# Nanobody mutations against Mycobacterium polyketide cyclase

Target, polyketide cyclase from Mycobacterium: MILTADRQIAASPAAVWELLVDLDAWPKWGPTIRGARLDEPHTELGLHATGMVQTSLLVSAPFEVTEFDPGRSWAWKVAGVPATRHRVDPVGDGARVSMSVPWWAAPYLTVCSIAVRRIDAMLTGA

Starting nanobody, numbered sequentially rather than by an antibody scheme: DVQLQESGGGLVQAGGSLRLSCAASGSISSFVAVGWWRQAPGKEREFVARIIARRYTSLADSVKGRFTISIDSAENTLALQMNRLKPEDTAVYYCFASDRTGYWGQGTQVTVSS

Folding the sequences together gives this model.
């Protein structure tokens, strides 16, 4: 059972996607993220890319990208635990961004809801 | 507290060119997204152009091939070069920049006469 927060955004799917895969943008839309970096030799997000994510509680955790469909979706494990799945779909002239968590992480859905609202604000000023 | 100031609007004949500039109170390069929107009288505000992460450029279909968006790091400005202007480009043009939240400028009027 997968729980999803989503939002329709008046911006192209490509614009949404660029925010989802830009590690420098993650702290801007991710309320629990203070920073992130990729391990060498990775220069961009991709399948099996690894790195470190710093949380708002000053805890750094390793991550690995476990799903990557360019322009559409990606998902990861953080500290070996399946975490969020990020997706963008075209809807008319705009996009729908979705962030999903396993059912046992239901409280994190509130964080995902904030994140999708921030992405909309970052792209459209909403 | 971010302040955005547009300049460069005015009256131009159809077929002409105009360059808009937007100055930010902080570094324009520090924003995740920067861009331009416009609003014609009696219409909703519409997207014109945007740069994401200083490199991913999008333009509205109605302006592709005619408008160019760029960041001038030396002048700390966002620019919109508008070529082959048409009367339907007449609008108030707003600078937009975002970090965690979005900020709008006050707007600059562009009027294209036939």
């Amino acid at each position: 059972m997968i729980l999803t927060a989503d939002r329709q955004i008046a911006a192209s799917p490509a614009a949404v996607w660029e925010l989802l895969v830009d590690l420098d943008a993650w702290p801007k839309w991710g309320p629990t993220i203070r920073g992130a970096r990729l391990d060498e030799p990775h220069t961009e997000l991709g399948l099996h890319a690894t790195g470190m994510v710093q949380t708002s509680l000053l805890v750094s955790a390793p991550f690995e990208v476990t799903e990557f469909d360019p322009g559409r979706s990606w998902a990861w494990k953080v500290a070996g635990v399946p975490a969020t799945r990020h997706r963008v779909d075209p809807v008319g002239d705009g996009a729908r961004v979705s962030m999903s968590v396993p059912w046992w992480a239901a409280p994190y859905l509130t964080v995902c809801s904030i994140a999708v609202r921030r992405i909309d604000a970052m792209l459209t000023g909403a | 507290d971010v302040q955005l100031q547009e300049s460069g609007g005015g009256l131009v004949q159809a077929g002409g060119s105009l360059r808009l500039s937007c100055a930010a109170s902080g570094s324009i390069s520090s924003f995740v997204a920067v861009g331009w929107w416009r609003q014609a009288p009696g219409k909703e505000r519409e997207f014109v152009a945007r740069i994401i992460a200083r490199r991913y450029t999008s333009l509205a279909d109605s302006v592709k091939g005619r408008f160019t968006i760029s960041i001038d790091s030396a002048e700390n400005t966002l620019a919109l070069q508008m070529n082959r202007l048409k009367p339907e480009d007449t609008a108030v043009y707003y600078c937009f920049a975002s970090d965690r939240t979005g900020y709008w400028g006050q707007g600059t009027q562009v009027t294209v006469s036939s």

All structures and outcomes here are computed predictions, untested by experiment.

## R50H and Y56T

When it comes to R50H with Y56T, predicted binding gets better. In CDR2, H50 gives up arginine's hydrogen bond to the backbone of target L123 and only grazes target A15. T56 keeps tyrosine's packing against target E18 and adds a hydrogen bond to it, which may outweigh that loss. This mutant becomes the working design.

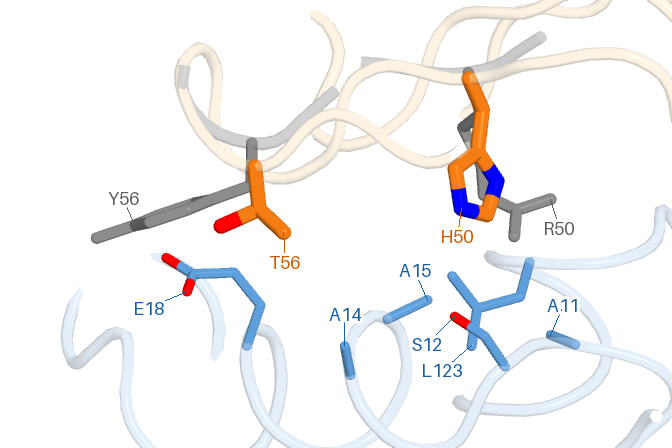
R50H and Y56T near target A15, E18 and L123, with old side chains gray, new ones orange and target residues blue. Here and below, any dashes link polar atoms that lie close in one sampled model; some don't hold up in repeat predictions, and the text doesn't count them.

## R55K and R100A

Predicted binding after R55K and R100A remains comparable. In CDR2, lysine preserves the salt bridge to target E18. In CDR3, alanine still rests against target K28 and removes a positive charge near target R118, with no evident net benefit. Neither mutation is kept.

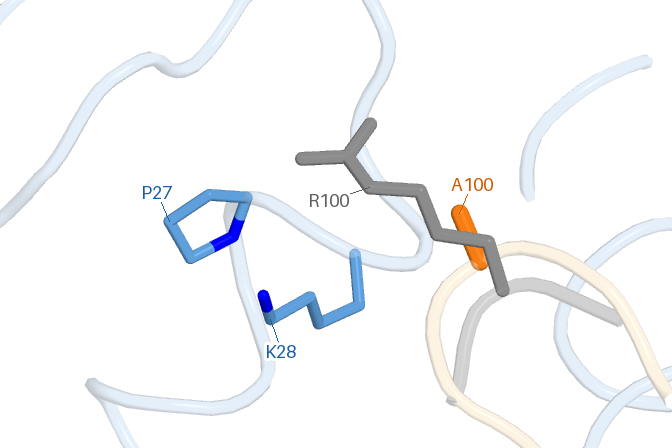
R100A beside target P27 and K28.

## A53Y and F96H

Binding is modelled for A53Y and F96H, which hurt it badly. CDR2's A53 lies against target E18 and D22, and CDR3's F96 against target L123, T124 and G125. The mutant cannot be placed reliably, so crowding by tyrosine and weaker hydrophobic packing by histidine are only possibilities. Both are dropped.

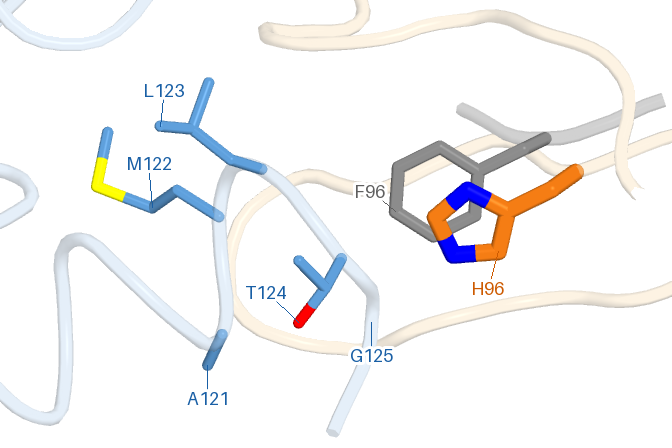
F96H beside target L123, T124 and G125.

## R54Y and F96L

With R54Y and F96L, predicted binding gets much worse. CDR2's R54 brushes target D22 and D24, whereas tyrosine finds no stable partner. L96 retains target T124 and G125 but loses L123, suggesting that leucine cannot cover the same surface as the ring. Binder R55 also loses its salt bridge to target E18. The working design stands.

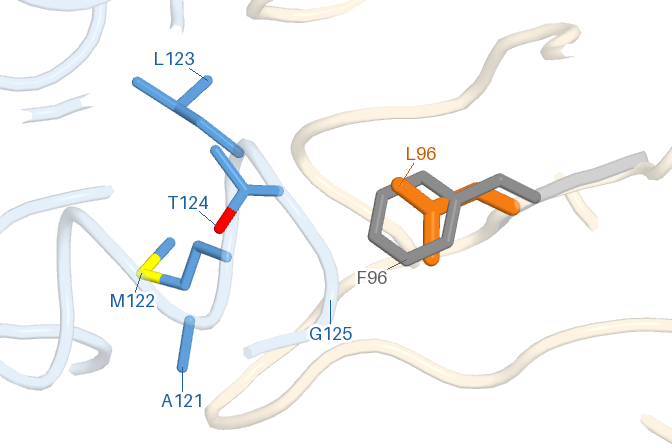
F96L beside target L123, T124 and G125.

## T56I and S98K

Expected binding after T56I and S98K deteriorates sharply. Two hydrogen-bonding hydroxyls disappear: that of T56, facing target E18, and that of CDR3's S98, facing the backbone of target M122. Lysine may be too long for serine's place, but the complex is too uncertain to tell. Neither is retained.

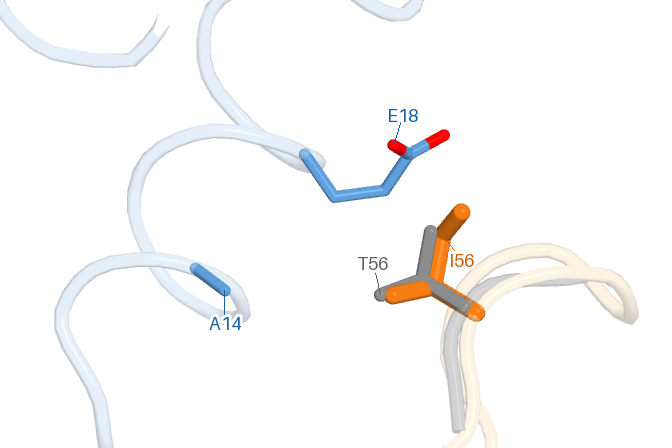
T56I laid onto the earlier design's pose, near target A14 and E18.

## A33L and D99Y

Binding is computed for A33L and D99Y, which weaken it greatly. CDR1's A33 just reaches target M122, while CDR3's D99 forms a salt bridge with target K28. Added bulk or lost charge could be responsible, though no dependable arrangement emerges for the mutant. The pair is discarded.

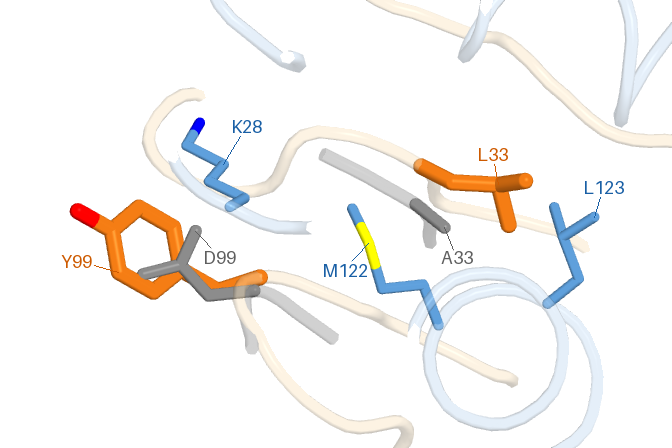
A33L and D99Y near target K28, M122 and L123.

## V32I and D99G

For V32I with D99G, predicted binding gets far worse. CDR1's V32 nestles against target K28 and M122, where isoleucine might be cramped. Glycine removes D99's salt bridge and may loosen CDR3. With the mutant's placement uncertain, the cause stays open, and the working design is unchanged.

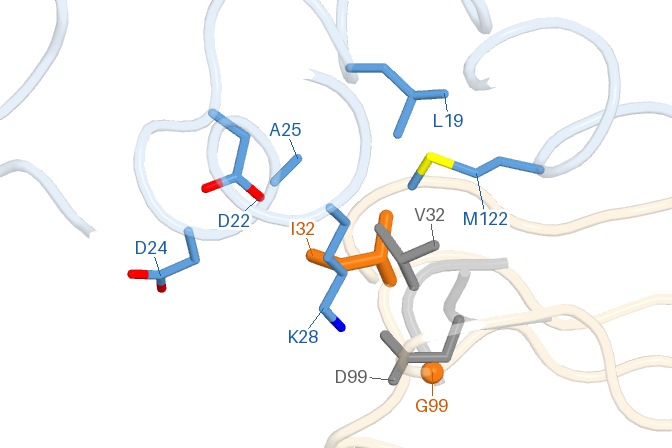
V32I and D99G near target A25, K28 and M122.

## S58D

Modelled binding after S58D improves. This CDR2 serine makes only glancing contact with S12 in a target loop, whereas aspartate hydrogen-bonds to it. The longer side chain probably brings a good acceptor within reach of the target hydroxyl. D58 joins the working design.

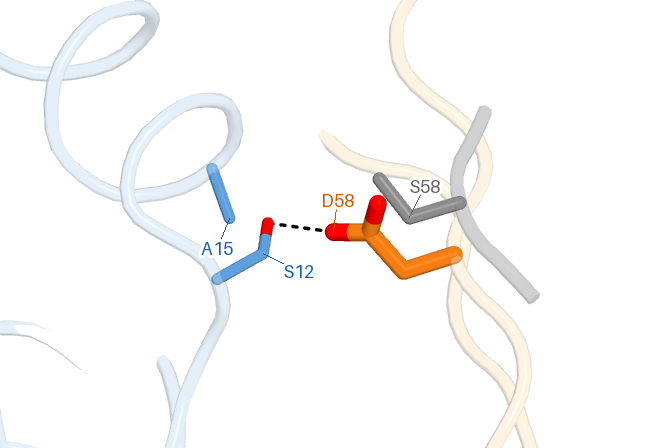
S58D beside target S12 and A15.

## A53S and G102Q

Binding is modelled for A53S and G102Q, which help it. S53 keeps alanine's contact with target E18 and adds packing and a hydrogen bond to target D22, as suits a small donor beside a carboxylate. In CDR3, Q102 reaches target A121 and M122, where glycine had no lasting contact.

Elsewhere, binder V32 gains target A25, while binder F96 and R100 lose packing against target T124 and K28, respectively. Either mutation could drive the gain, and both carry forward.

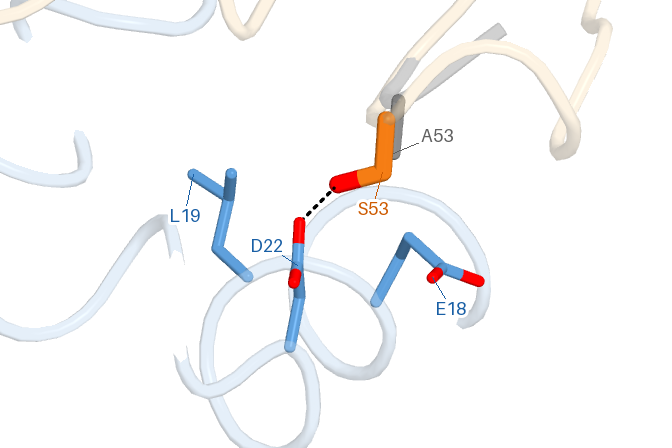
A53S beside target E18, L19 and D22.

## S53D and R100K

When it comes to S53D with R100K, predicted binding gets much worse. D53 loses the hydrogen bond and sets a negative charge beside target E18 and D22, making repulsion a likely contributor. K100 lies against target K28 instead of bonding to the backbone of target P27. Binder T56 also loses target E18, and binder V32 loses target A25. Both mutations are dropped.

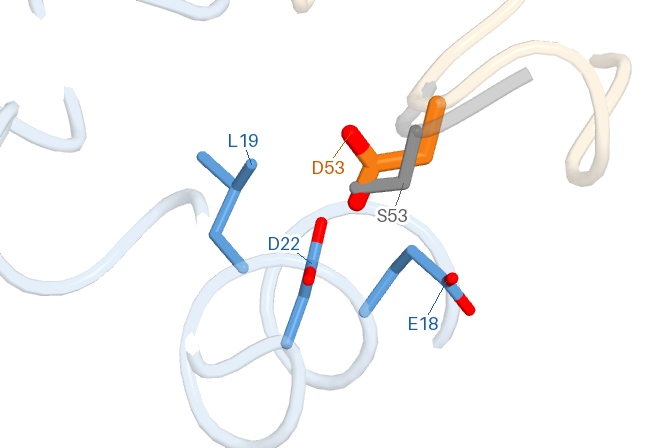
S53D beside target E18, L19 and D22.

## R54Y and S98N

Computed binding after R54Y and S98N deteriorates severely. R54 only skims target D24, whereas S98 hydrogen-bonds to the backbone of target M122. Asparagine may fit poorly there, but the mutant has no trustworthy placement, and R54Y also features in an earlier large loss. Neither is kept.

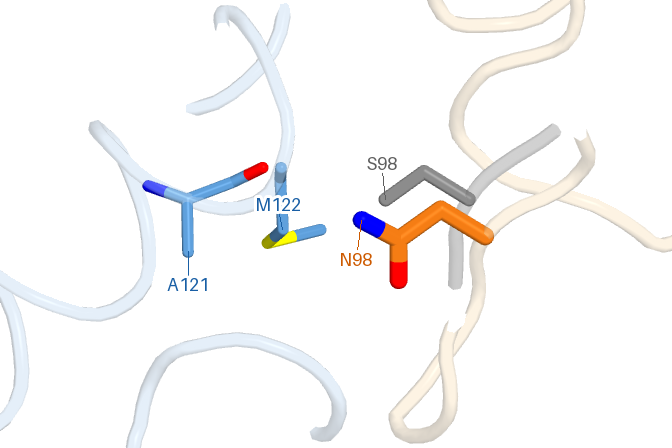
S98N beside target A121 and M122.

## S53Y and F96Y

Binding is modelled for S53Y and F96Y, which hurt it greatly. One replaces the small hydrogen-bond partner of target D22 with a bulky ring. The other adds a hydroxyl to the ring lying against target M122, L123 and G125. Either might crowd the interface, but the new contacts are unresolved. The working design stands.

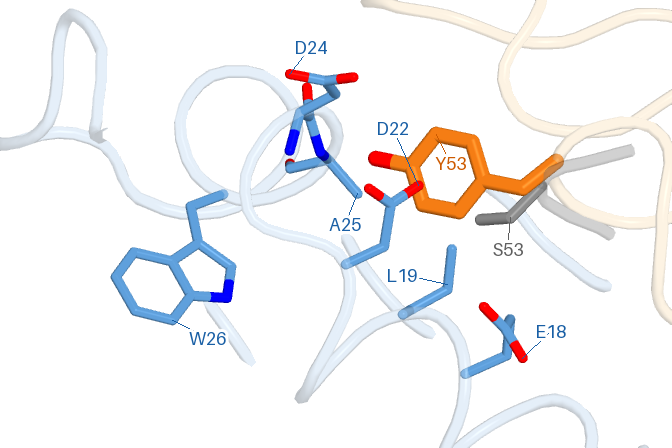
S53Y laid onto the earlier design's pose, near target E18, L19 and D22.

## R100S

With R100S, predicted binding stays about where it was. Serine gives up the hydrogen bond to the backbone of target P27 and merely brushes target K28. Removing a positive charge near target R118 may compensate, or the position may simply contribute little. R100 stays.

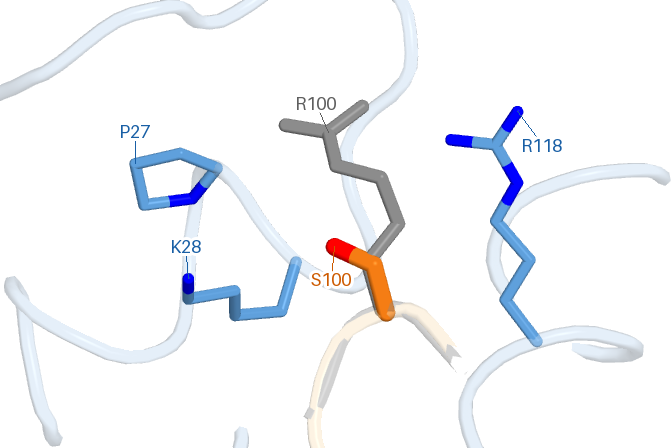
R100S near target P27, K28 and R118.

## A33V and H50R

Expected binding after A33V and H50R improves. Valine turns a faint contact with target M122 into hydrophobic packing. The restored R50 hydrogen-bonds to the backbones of target A10 and L123 and rests on target A11, doing more than it did at the start. Binder D58 also gains a bond to the backbone of target S12. Both mutations enter the working design, their separate effects unknown.

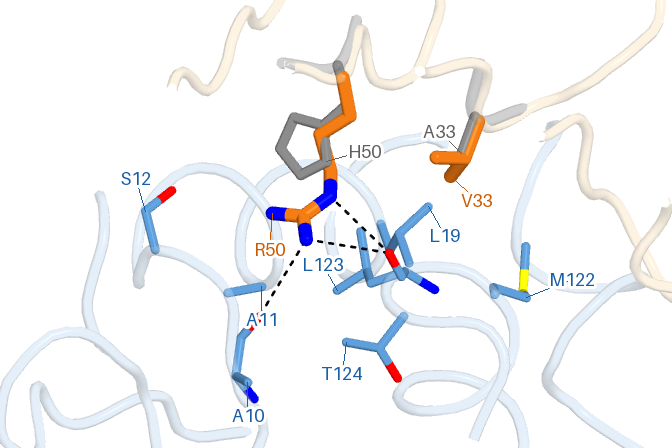
A33V and H50R near target A10, A11, M122 and L123.

## S53K and D99L

Binding is computed for S53K and D99L, which hurt it. K53 forms a salt bridge with target D22, but neither it nor binder T56 now lies against target E18. L99 only grazes target K28 and M122, losing aspartate's packing on the former. The new charge pair apparently cannot offset the looser fit, and the mutant is set aside.

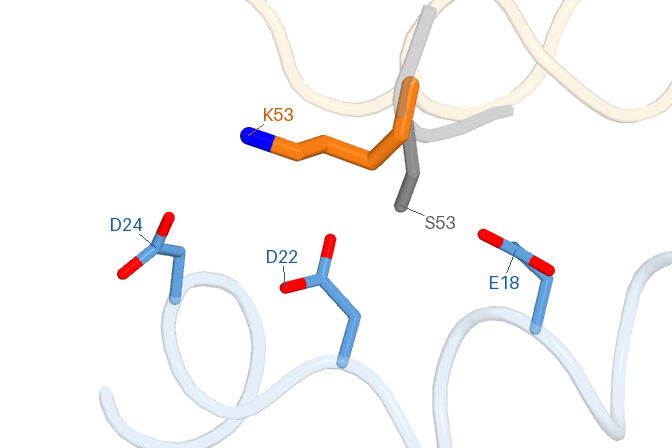
S53K beside target E18, D22 and D24.

## T56I and R100S

For T56I with R100S, predicted binding holds roughly steady. I56 keeps the packing against target A14 and E18 without threonine's hydrogen bond, and S100 lightly touches target P27 and K28. This tolerance points to S98K as the likelier problem in the earlier T56I mutant. The working design is unchanged.

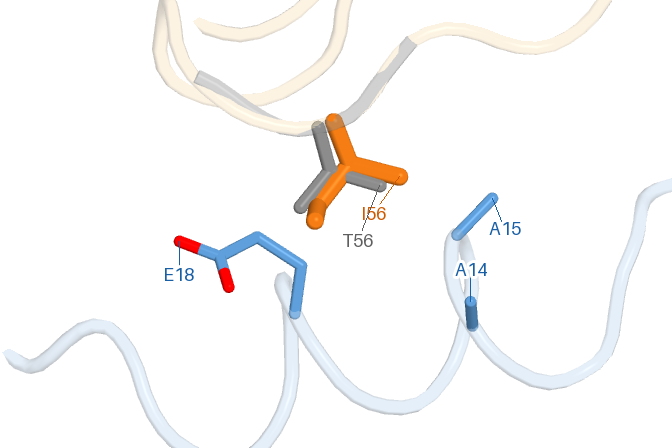
T56I beside target A14, A15 and E18.

## R50H and S98A

Modelled binding after R50H and S98A remains comparable. H50 loses the hydrogen bonds to target A10 and L123, A98 keeps only packing against target M122, and binder D58 loses its bond to the backbone of target S12. The contacts do not explain why these losses cost so little. Neither mutation is adopted.

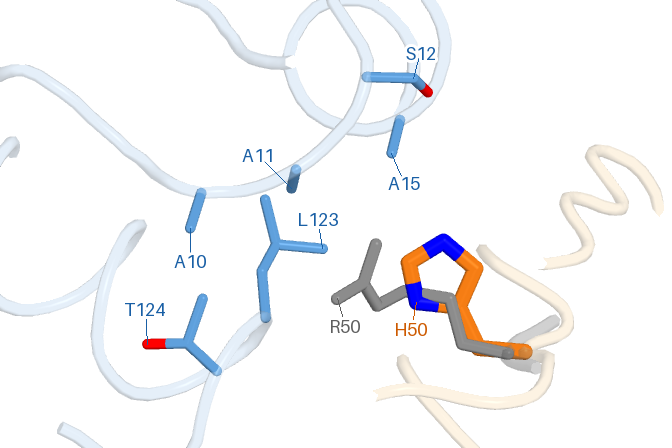
R50H near target A10, A15 and L123.

## The resulting design

The best design overall carries A33V, A53S, Y56T, S58D and G102Q, with position 50 back to arginine. It is predicted to bind far better than the starting nanobody, and its interface is modelled with confidence.

Final sequence: DVQLQESGGGLVQAGGSLRLSCAASGSISSFVVVGWWRQAPGKEREFVARIISRRTTDLADSVKGRFTISIDSAENTLALQMNRLKPEDTAVYYCFASDRTQYWGQGTQVTVSS

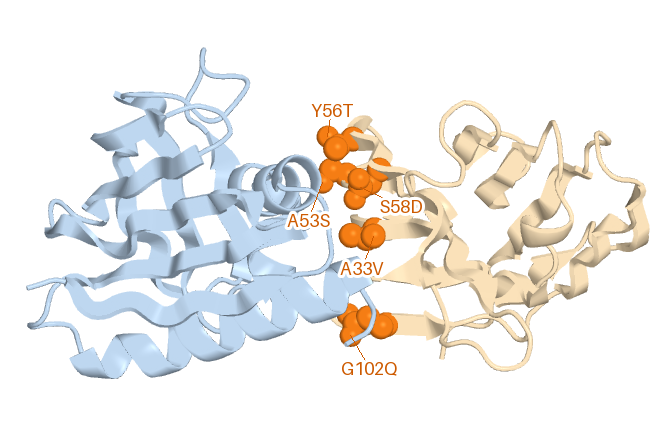
The whole final complex, with the target pale blue, the binder pale orange and side chains that differ from the start as orange spheres.

## What this target wants from a binder

The predictions favor hydrophobic cover for the target's helical surface: binder V32, V33 and F96 against target M122, and binder I52 against target A15, L19 and L123. Binder Q102 extends the packing to target A121.

In CDR2, they favor matched polar partners: a small hydroxyl at 53 for target D22, a positive charge at 55 and a compact branched residue at 56 for target E18, and aspartate at 58 for target S12. Only the gain from S58D is isolated by a single mutation. Binder position 100 is permissive, and the hydrogen bonds from 50, 56 and 98 appear dispensable.

The predictions disfavor mutants with bulk or negative charge at binder position 53, tyrosine at 54, residues larger than serine at 98, or replacements for F96 or D99. Each of these cautions comes from paired mutations, so individual blame remains an inference.